Side-chain changes in a minibinder for an Acroporidae kinase-like protein

The surface covered by this binder combined an exposed strand edge with neighbouring loops and a patch of nonpolar side chains. It belonged to serine/threonine-protein kinase 4-like from Acroporidae, and the sequence used may be a single domain of that protein. Every structure and binding effect described here was predicted by computation, not measured.

Target sequence: MAKTENIKEIVDYYGAKLEGRNACICMEFMIGGTISDLVKGQQSLKAGAWPIIPEDTCFVFLEDILKALKFLNGKGLVHRDIKGDNVLLDEEGTHAKLTDFASAENIQEPGSWSDDIWKTGCLHLEMLNGERSLLFGVMGGGLQRQSSFQPDKHFPSQAKEETIELLNLFFGSNRDYLPSAAEILHVAHVFQCNNIKNPQIFHAITKPD

Starting binder, 75 residues: MSVSDLSRDRLEEQVRIARLIRRWSAPHGPVSDEQIYSGEFPPIEDPDRVVFVDIDAATGRQTTYDSNGRVLRVR

Co-folded model of the target and the binder:
Amino acid sequence: MAKTENIKEIVDYYGAKLEGRNACICMEFMIGGTISDLVKGQQSLKAGAWPIIPEDTCFVFLEDILKALKFLNGKGLVHRDIKGDNVLLDEEGTHAKLTDFASAENIQEPGSWSDDIWKTGCLHLEMLNGERSLLFGVMGGGLQRQSSFQPDKHFPSQAKEETIELLNLFFGSNRDYLPSAAEILHVAHVFQCNNIKNPQIFHAITKPD
Amino acid sequence: MSVSDLSRDRLEEQVRIARLIRRWSAPHGPVSDEQIYSGEFPPIEDPDRVVFVDIDAATGRQTTYDSNGRVLRVR
Repeated sequence: MAKTENIKEIVDYYGAKLEGRNACICMEFMIGGTISDLVKGQQSLKAGAWPIIPEDTCFVFLEDILKALKFLNGKGLVHRDIKGDNVLLDEEGTHAKLTDFASAENIQEPGSWSDDIWKTGCLHLEMLNGERSLLFGVMGGGLQRQSSFQPDKHFPSQAKEETIELLNLFFGSNRDYLPSAAEILHVAHVFQCNNIKNPQIFHAITKPD
Repeated sequence: MSVSDLSRDRLEEQVRIARLIRRWSAPHGPVSDEQIYSGEFPPIEDPDRVVFVDIDAATGRQTTYDSNGRVLRVR
């Protein structure tokens, strides 16, 4: 790129330096905390409920995450550590930004993004089900991997078609050859026609004391 | 390559990537190479809008502080 692009879905970094045995990074303060904080807070308030995070709010955060991944992939990078702890929320709880590039790598071959996409699906499940999504054996970067996942067999009948569509994209039949973030943004119905309702504002629940 | 050399290499790569992200996401226009690679933080006009993340090379532990030095998160 010949000029700077202002990517809103990545946390702003202001500087980085080495000091002795440590690195120090100065970055934007995201008052809303992490998606993991939001899930834990909502889960403790909504014991037994589904979804923990409203489906339409999930779509907003997933779109933001996919835009960040598309940008990184366009710069030749994959993130390698997509999880709720690395997705920060603004004060209003209406937008998400990706952070923590400690595991980031150069793209070596087509399909290198598949790990990020799979983990985005795991985060989608975490937002819907809470920490119970670990029941599927791979959530949050666990050591076990499912060879197949059939989302329509694991959710209540009231799940929106858009939720099932996204999960099928994230958990495609071959984990090593999942669609890129750009492809998902292009083909998923929920992202094509402004079907996303206004997300629920979580500011009062996630605001640090 | 020793374990300590690998840890230093990864820490240097983390700093390199953080500097690239700063260049790519600068909301107020291009950031010069001198500004990116100086090893100094820019002047902070609003300390309530920044945080600092320390990354320990030996453990990989990340500690996030606000501008007053209050620990916000450890992971």

The binder's first strand paired with the target backbone at Ala23, Ile25 and Met27. Its first helix lay across target Leu18, Tyr13 and Phe101 and reached Phe71 and Leu77. Each step changed binder residues in the baseline, meaning the best design up to that point.

Step 1 made Gln14→Ile in the first helix, where the glutamine rested against target Ala102. Predicted binding was improved, and this became the baseline. The isoleucine kept that contact, while binder Val15 gained one with target Ala23. A nonpolar side chain probably suited the alanine's methyl group better than an amide did.

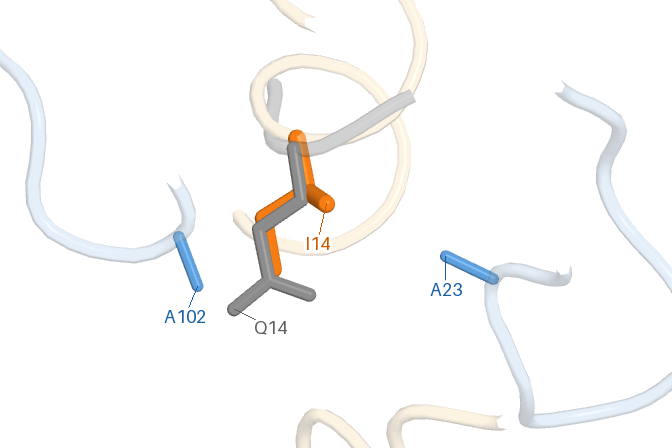
Gln14→Ile near target Ala23 and Ala102, with the old side chain gray, the new one orange and target residues blue. Dashes in these pictures mark polar contacts in a single prediction; the discussion ignores those that don't recur across predictions.

Step 2 combined Leu11→Tyr + Ser25→Asp + Asp33→Glu. In the first helix, Leu11 touched target Leu18, Arg21, Asn22 and Ala23, and Ser25 hydrogen-bonded to the target's Tyr13 backbone; Asp33, in the second helix, had no lasting contact. Predicted binding was weaker. The binder shifted, the tyrosine lay against target Ala16 through Leu18, and neither new acid found a partner. The bulkier ring or the lost hydrogen bond could have been responsible.

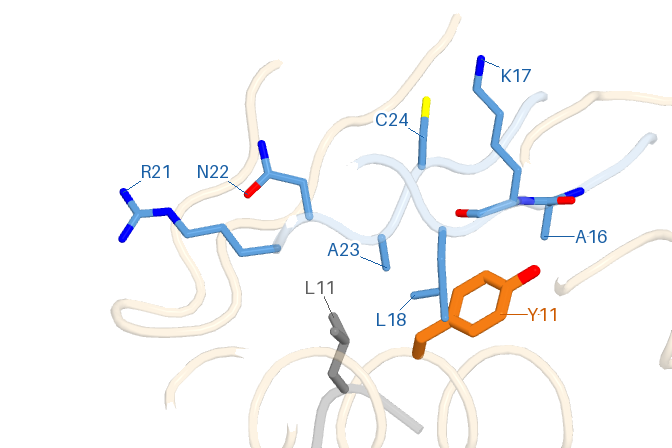
Leu11→Tyr with target Ala16 through Leu18 and Arg21 through Cys24.

Step 3 tried Leu6→Ile + Ser25→Gln + Val50→Ala. Loop residue Leu6 had no regular partner, Ser25 bonded to target Tyr13, and Val50 in the first strand touched target Tyr14 and Cys26. Predicted binding was essentially unchanged, so the baseline stayed. The glutamine hydrogen-bonded to the target backbone at Ile10, Val11 and Tyr13, while the alanine kept only Tyr14. A gain and a loss may have cancelled.

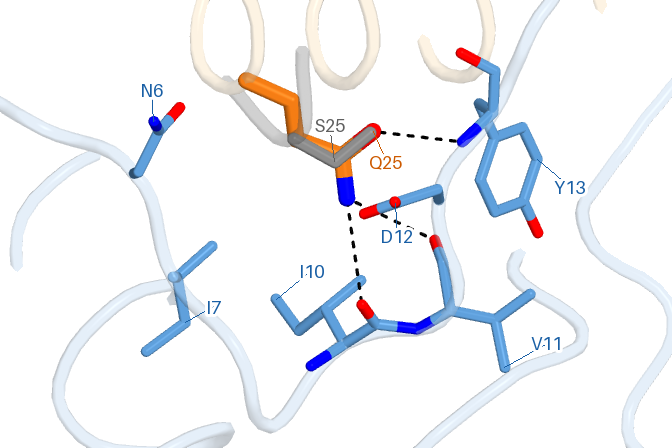
Ser25→Gln with target Asn6, Ile7 and Ile10 through Tyr13.

Step 4 brought together Ile21→Leu + Ser25→Gln + Asp54→His. Helix residue Ile21 lay against target Tyr13 and Phe101, Ser25 bonded to Tyr13, and strand residue Asp54 only grazed target Asn22 through Cys24. The combination was computed to be favorable, and all three changes entered the baseline. The leucine additionally reached target Ile10, and the histidine rested on Asn22. The glutamine bonded to target Asp12 and the backbone of Ile10, Val11 and Tyr13. Its longer reach plausibly suited that loop, but no single change could be credited.

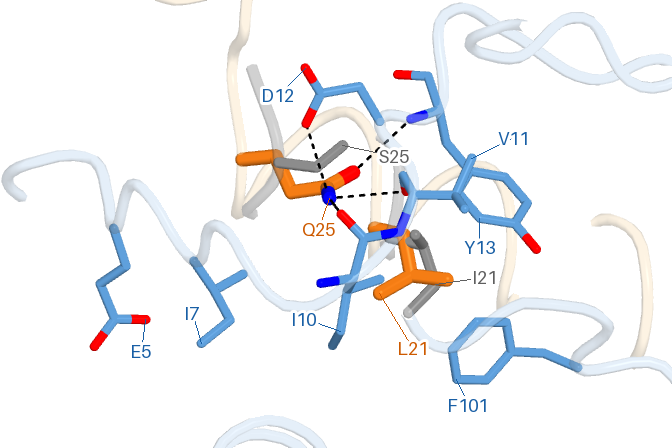
Ser25→Gln and Ile21→Leu with target Ile10 through Tyr13 and Phe101.

Step 5 applied Leu11→Tyr + Ile17→Val + Val51→Leu. Leu11 sat against target Leu18 and Arg21 through Ala23, helix residue Ile17 against target Leu77 and Ala104, and strand residue Val51 against target Met27 and Phe29. Predicted binding was greatly reduced. The new leucine preserved the strand contacts, but the binder moved, leaving the tyrosine without a partner and the valine on target Leu18 and Ala23. Both designs containing Tyr11 had shifted, suggesting, without proving, that the ring fitted poorly.

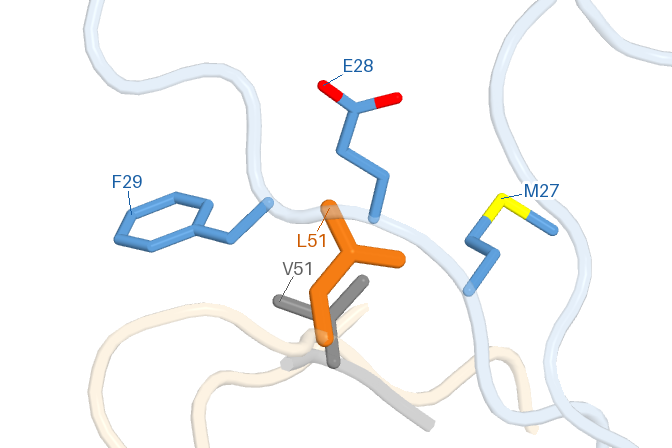
Val51→Leu with target Met27, Glu28 and Phe29.

Step 6 introduced Gln25→Phe + Phe41→Trp + Ile55→Thr. Gln25 bonded to the target's Ile10 to Tyr13 loop, loop residue Phe41 covered target Gly15 through Lys17, Cys24 and Cys26, and Ile55 paired with target Ala23. The result was far inferior by the score. The tryptophan added target Ile25 and the threonine kept the backbone pairing. The new phenylalanine met target Ile7, Ile10 and Phe71 but could not replace the glutamine's hydrogen bonds, one plausible source of the loss.

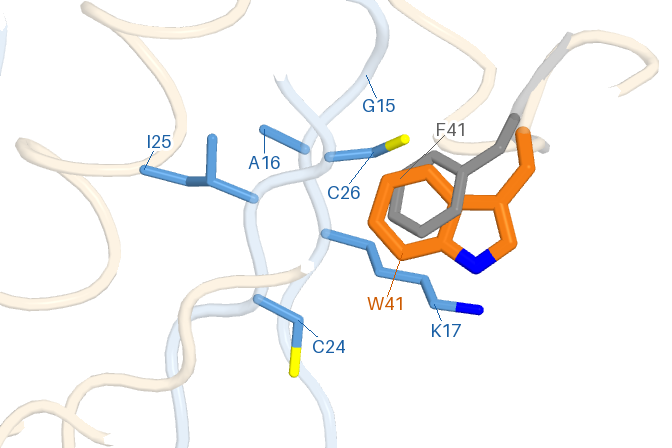
Phe41→Trp with target Gly15 through Lys17 and Cys24 through Cys26.

Step 7 made Arg8→Gln + Pro27→Leu + Phe52→Val. Helix residue Arg8 bonded to the target's Gly20 backbone, Pro27 just past the helix touched target Asp12 and Tyr14, and strand residue Phe52 covered target Cys24 and Cys26. These changes were predicted to impair binding severely. In a shifted pose, the leucine met target Leu72, Leu77 and Phe101, while the glutamine and valine contributed little contact. Losing the rigid proline may have let the helix settle elsewhere.

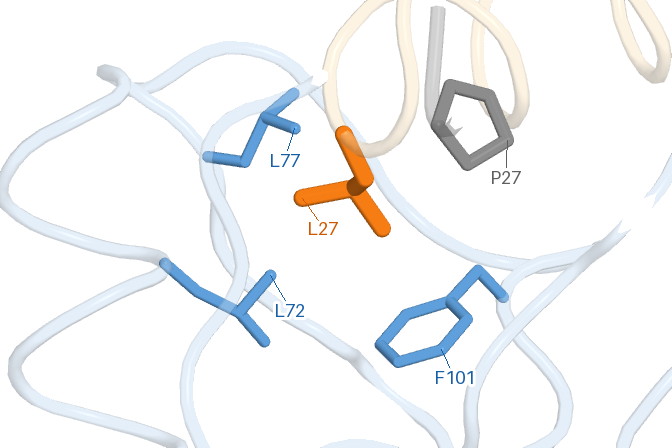
Pro27→Leu with target Leu72, Leu77 and Phe101, the old binder laid onto the new pose.

Step 8 tested Val15→Met + Arg22→Gly + Gln62→Asn. In the helix, Val15 touched target Ala16 through Leu18, and Arg22 lay along target Tyr13 and Tyr14, bonding to the latter's backbone. Gln62 in the second strand skimmed target Asp100 and Ala102. Predicted binding was reduced. The methionine added target Ala23, but the glycine scarcely reached Tyr13 and the asparagine had no partner. Glycine probably cost both contact area and helix stability.

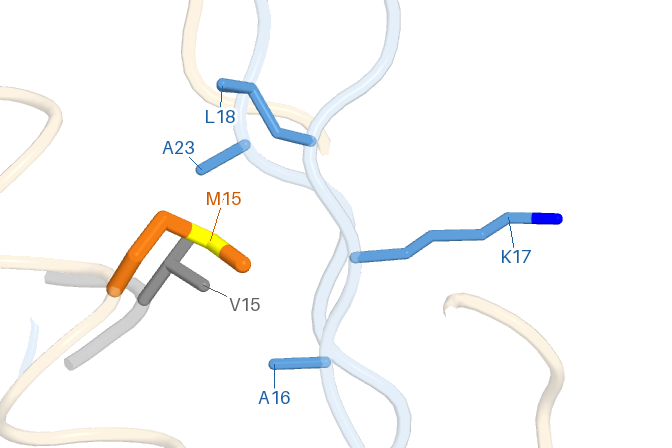
Val15→Met with target Ala16, Lys17, Leu18 and Ala23.

Step 9 was Gln62→Arg alone, replacing that marginal contact with target Asp100 and Ala102. Predicted binding stayed about level, and the change was not kept. The arginine formed a salt bridge with Asp100, so the contacts did not explain the outcome. Binder Arg75 already paired with that acid, perhaps leaving little to gain.

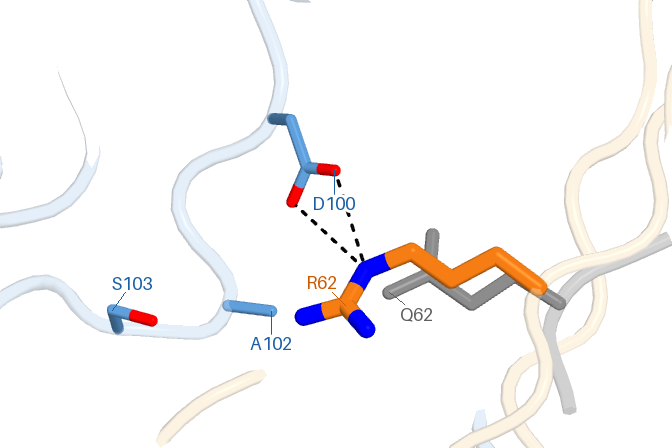
Gln62→Arg with target Asp100, Ala102 and Ser103.

Step 10 combined Glu13→His + Leu21→Val + Gly39→Asp. Helix residue Glu13 brushed target Asn106, Leu21 touched target Ile10, Tyr13 and Phe101, and loop residue Gly39 brushed target Lys17. The design was comparable by the score, and the baseline held. The histidine bonded to the target's Ala104 backbone, the valine kept only Phe101, and the aspartate remained peripheral. Either position 21 tolerated a smaller side chain or other contacts compensated.

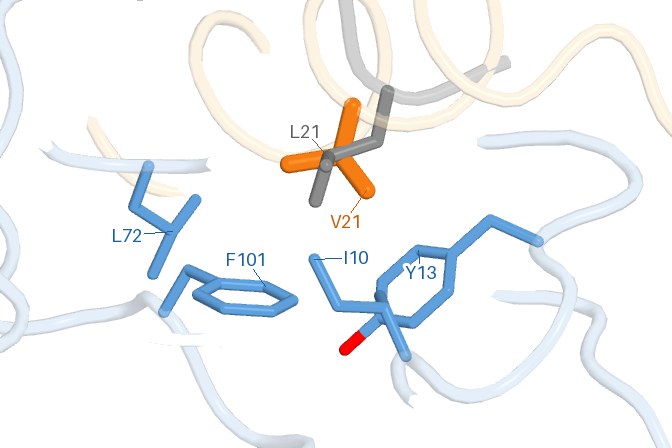
Leu21→Val with target Ile10, Tyr13, Leu72 and Phe101.

Step 11 applied Trp24→Glu + Arg49→Trp + His54→Leu. Trp24, near the helix end, lay on target Phe71, Lys75 and Leu77; loop residue Arg49 made a backbone bond with target Phe29; and His54 touched target Asn22. Predicted binding was much weaker. Positions 49 and 54 kept their contacts, whereas the glutamate held none. Removing a large aromatic group from a mostly nonpolar patch seemed the likeliest cause, though it was not tested separately.

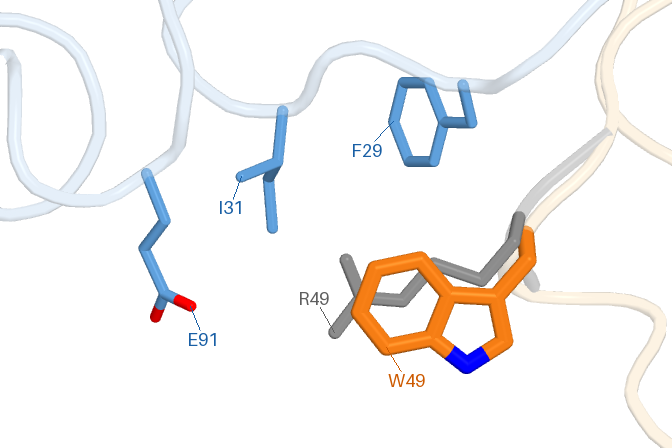
Arg49→Trp with target Phe29, Ile31 and Glu91.

Step 12 made the single change Ile17→Glu, where the isoleucine met target Leu77 and Ala104. It was computed to be strongly unfavorable. The glutamate lost both contacts and only grazed target Phe101, and neighbouring binder Ala18 lost target Ile25. This nonpolar site probably offered nothing to repay the cost of drawing a charge out of water.

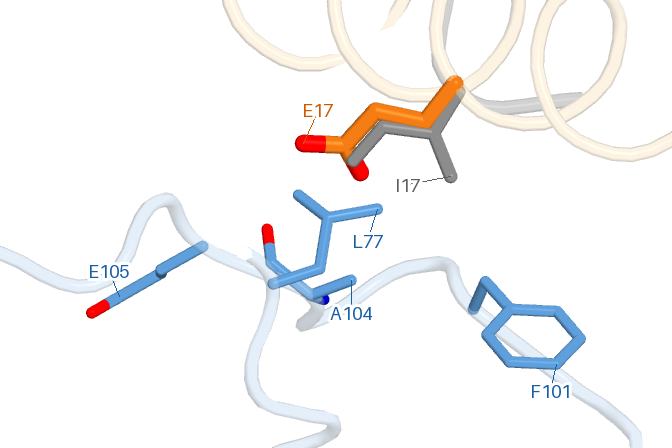
Ile17→Glu with target Leu77, Phe101, Ala104 and Glu105.

Step 13 tried Phe52→Tyr on the strand, where the ring covered target Cys24 and Cys26. This left predicted binding about unchanged, and the baseline kept phenylalanine. The tyrosine stayed on Cys26, though not Cys24, and its hydroxyl gained no hydrogen bond to the target. Either ring apparently served here.

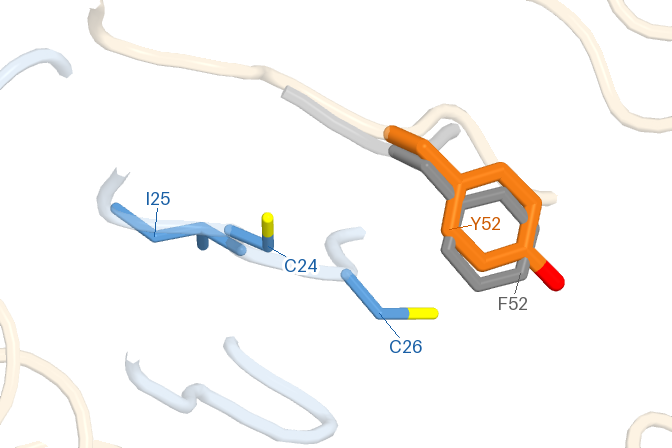
Phe52→Tyr with target Cys24, Ile25 and Cys26.

Step 14 introduced Ala18→Val + Pro27→Ile + Arg49→Val. Helix residue Ala18 sat against target Tyr13 and Ile25, Pro27 touched target Asp12 and Tyr14, and Arg49 paired with target Phe29. Predicted binding was sharply reduced. That pairing survived, but the binder shifted: Val18 lost contact, and Ile27 met target Ile10, Leu72, Leu77 and Phe101. The resemblance to step 7 suggested a role for the proline, although crowding at position 18 was also possible.

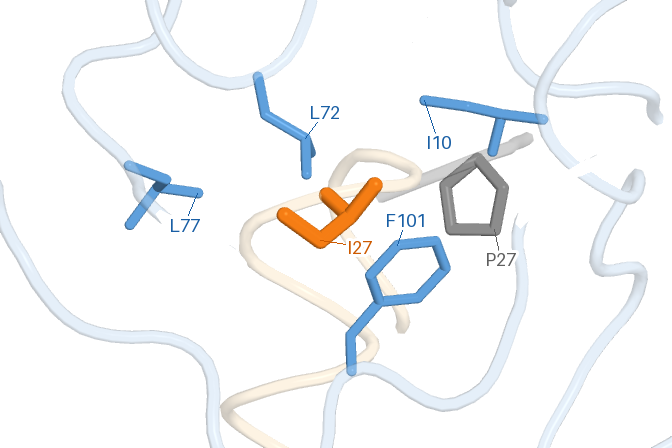
Pro27→Ile with target Ile10, Leu72, Leu77 and Phe101, the old binder laid onto the new pose.

Step 15 made Ile14→Gln + Gln25→Ser + His54→Asp, restoring starting residues at positions that touched, respectively, target Ala102, the Ile10 to Tyr13 loop and Asn22. The design was inferior by the score. The glutamine still met Ala102, the serine hydrogen-bonded only to Tyr13, and the aspartate left Asn22. The three baseline residues therefore appeared useful as a group, probably through better packing and fuller bonding to the loop.

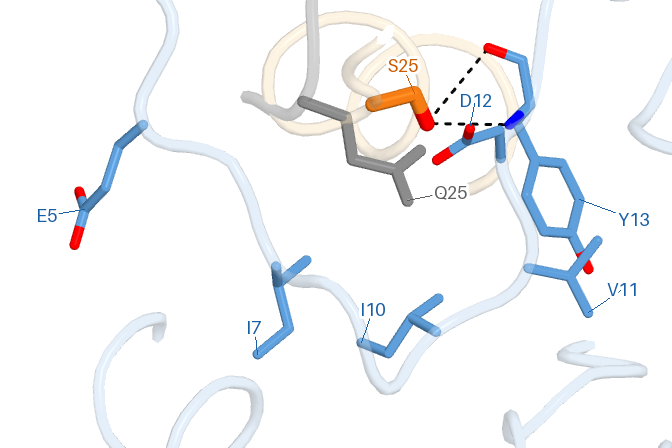
Gln25→Ser with target Glu5, Ile7 and Ile10 through Tyr13.

Step 16 tested Ile17→Trp, again at the helix contact with target Leu77 and Ala104. The change was predicted to impair binding, though less than glutamate had. The tryptophan kept Leu77 but exchanged Ala104 for target Asn106. Its nonpolar surface probably preserved part of the interaction, while its bulk fitted less well than isoleucine.

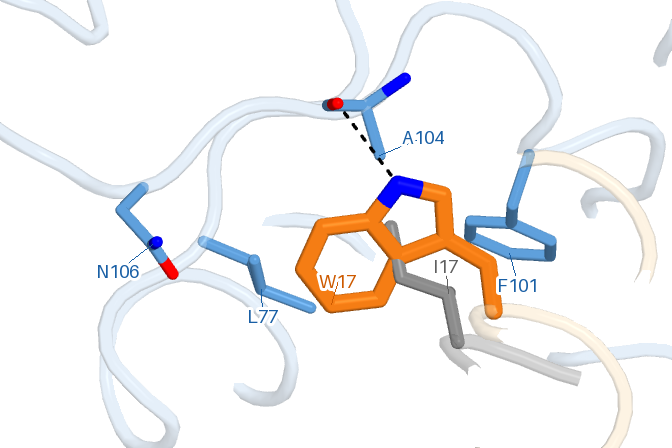
Ile17→Trp with target Leu77, Phe101, Ala104 and Asn106.

The best design was the baseline from step 4, carrying Gln14→Ile + Ile21→Leu + Ser25→Gln + Asp54→His. Its predicted binding was far stronger than that of the starting binder, and its interface was modelled with confidence.

Final sequence: MSVSDLSRDRLEEIVRIARLLRRWQAPHGPVSDEQIYSGEFPPIEDPDRVVFVHIDAATGRQTTYDSNGRVLRVR

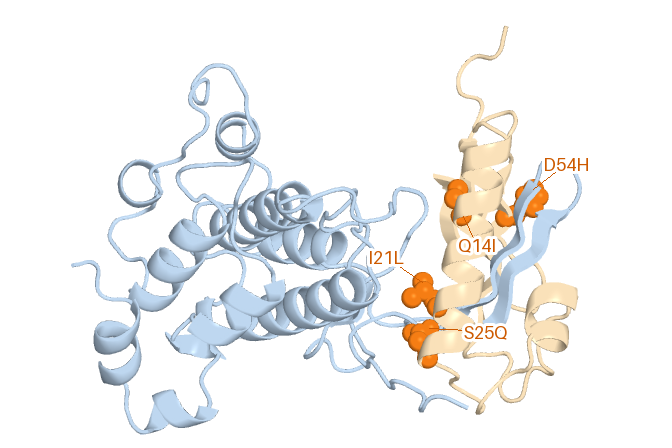
The whole final complex, with the target pale blue, the binder pale orange and side chains that differ from the start as orange spheres.

Against this target, the predictions favored a binder helix with a closely fitted nonpolar face. Single changes gave the clearest evidence: isoleucine was preferred to glutamine at position 14, beside target Ala102, and to glutamate or tryptophan at position 17, beside target Leu77 and Ala104. Combined changes supported, less directly, keeping binder Leu11, a small Ala18, Arg22 along the target's tyrosines, an aromatic Trp24 and Pro27 after the helix. They also favored Gln25, whose amide reached the target's loop backbone, in company with Leu21 and His54.

The favored design also paired its backbone, from binder residues 49 to 57, with the target's strand edge, while binder Phe41 and Phe52 covered target Cys24 and Cys26; tyrosine was tolerated at 52. A further positive charge near target Asp100 brought no predicted gain. The predictions argued against acid or extra bulk at binder position 17 and, more tentatively, against tyrosine at 11, glycine at 22, acid at 24, aspartate or phenylalanine at 25, and branched nonpolar replacements for Pro27.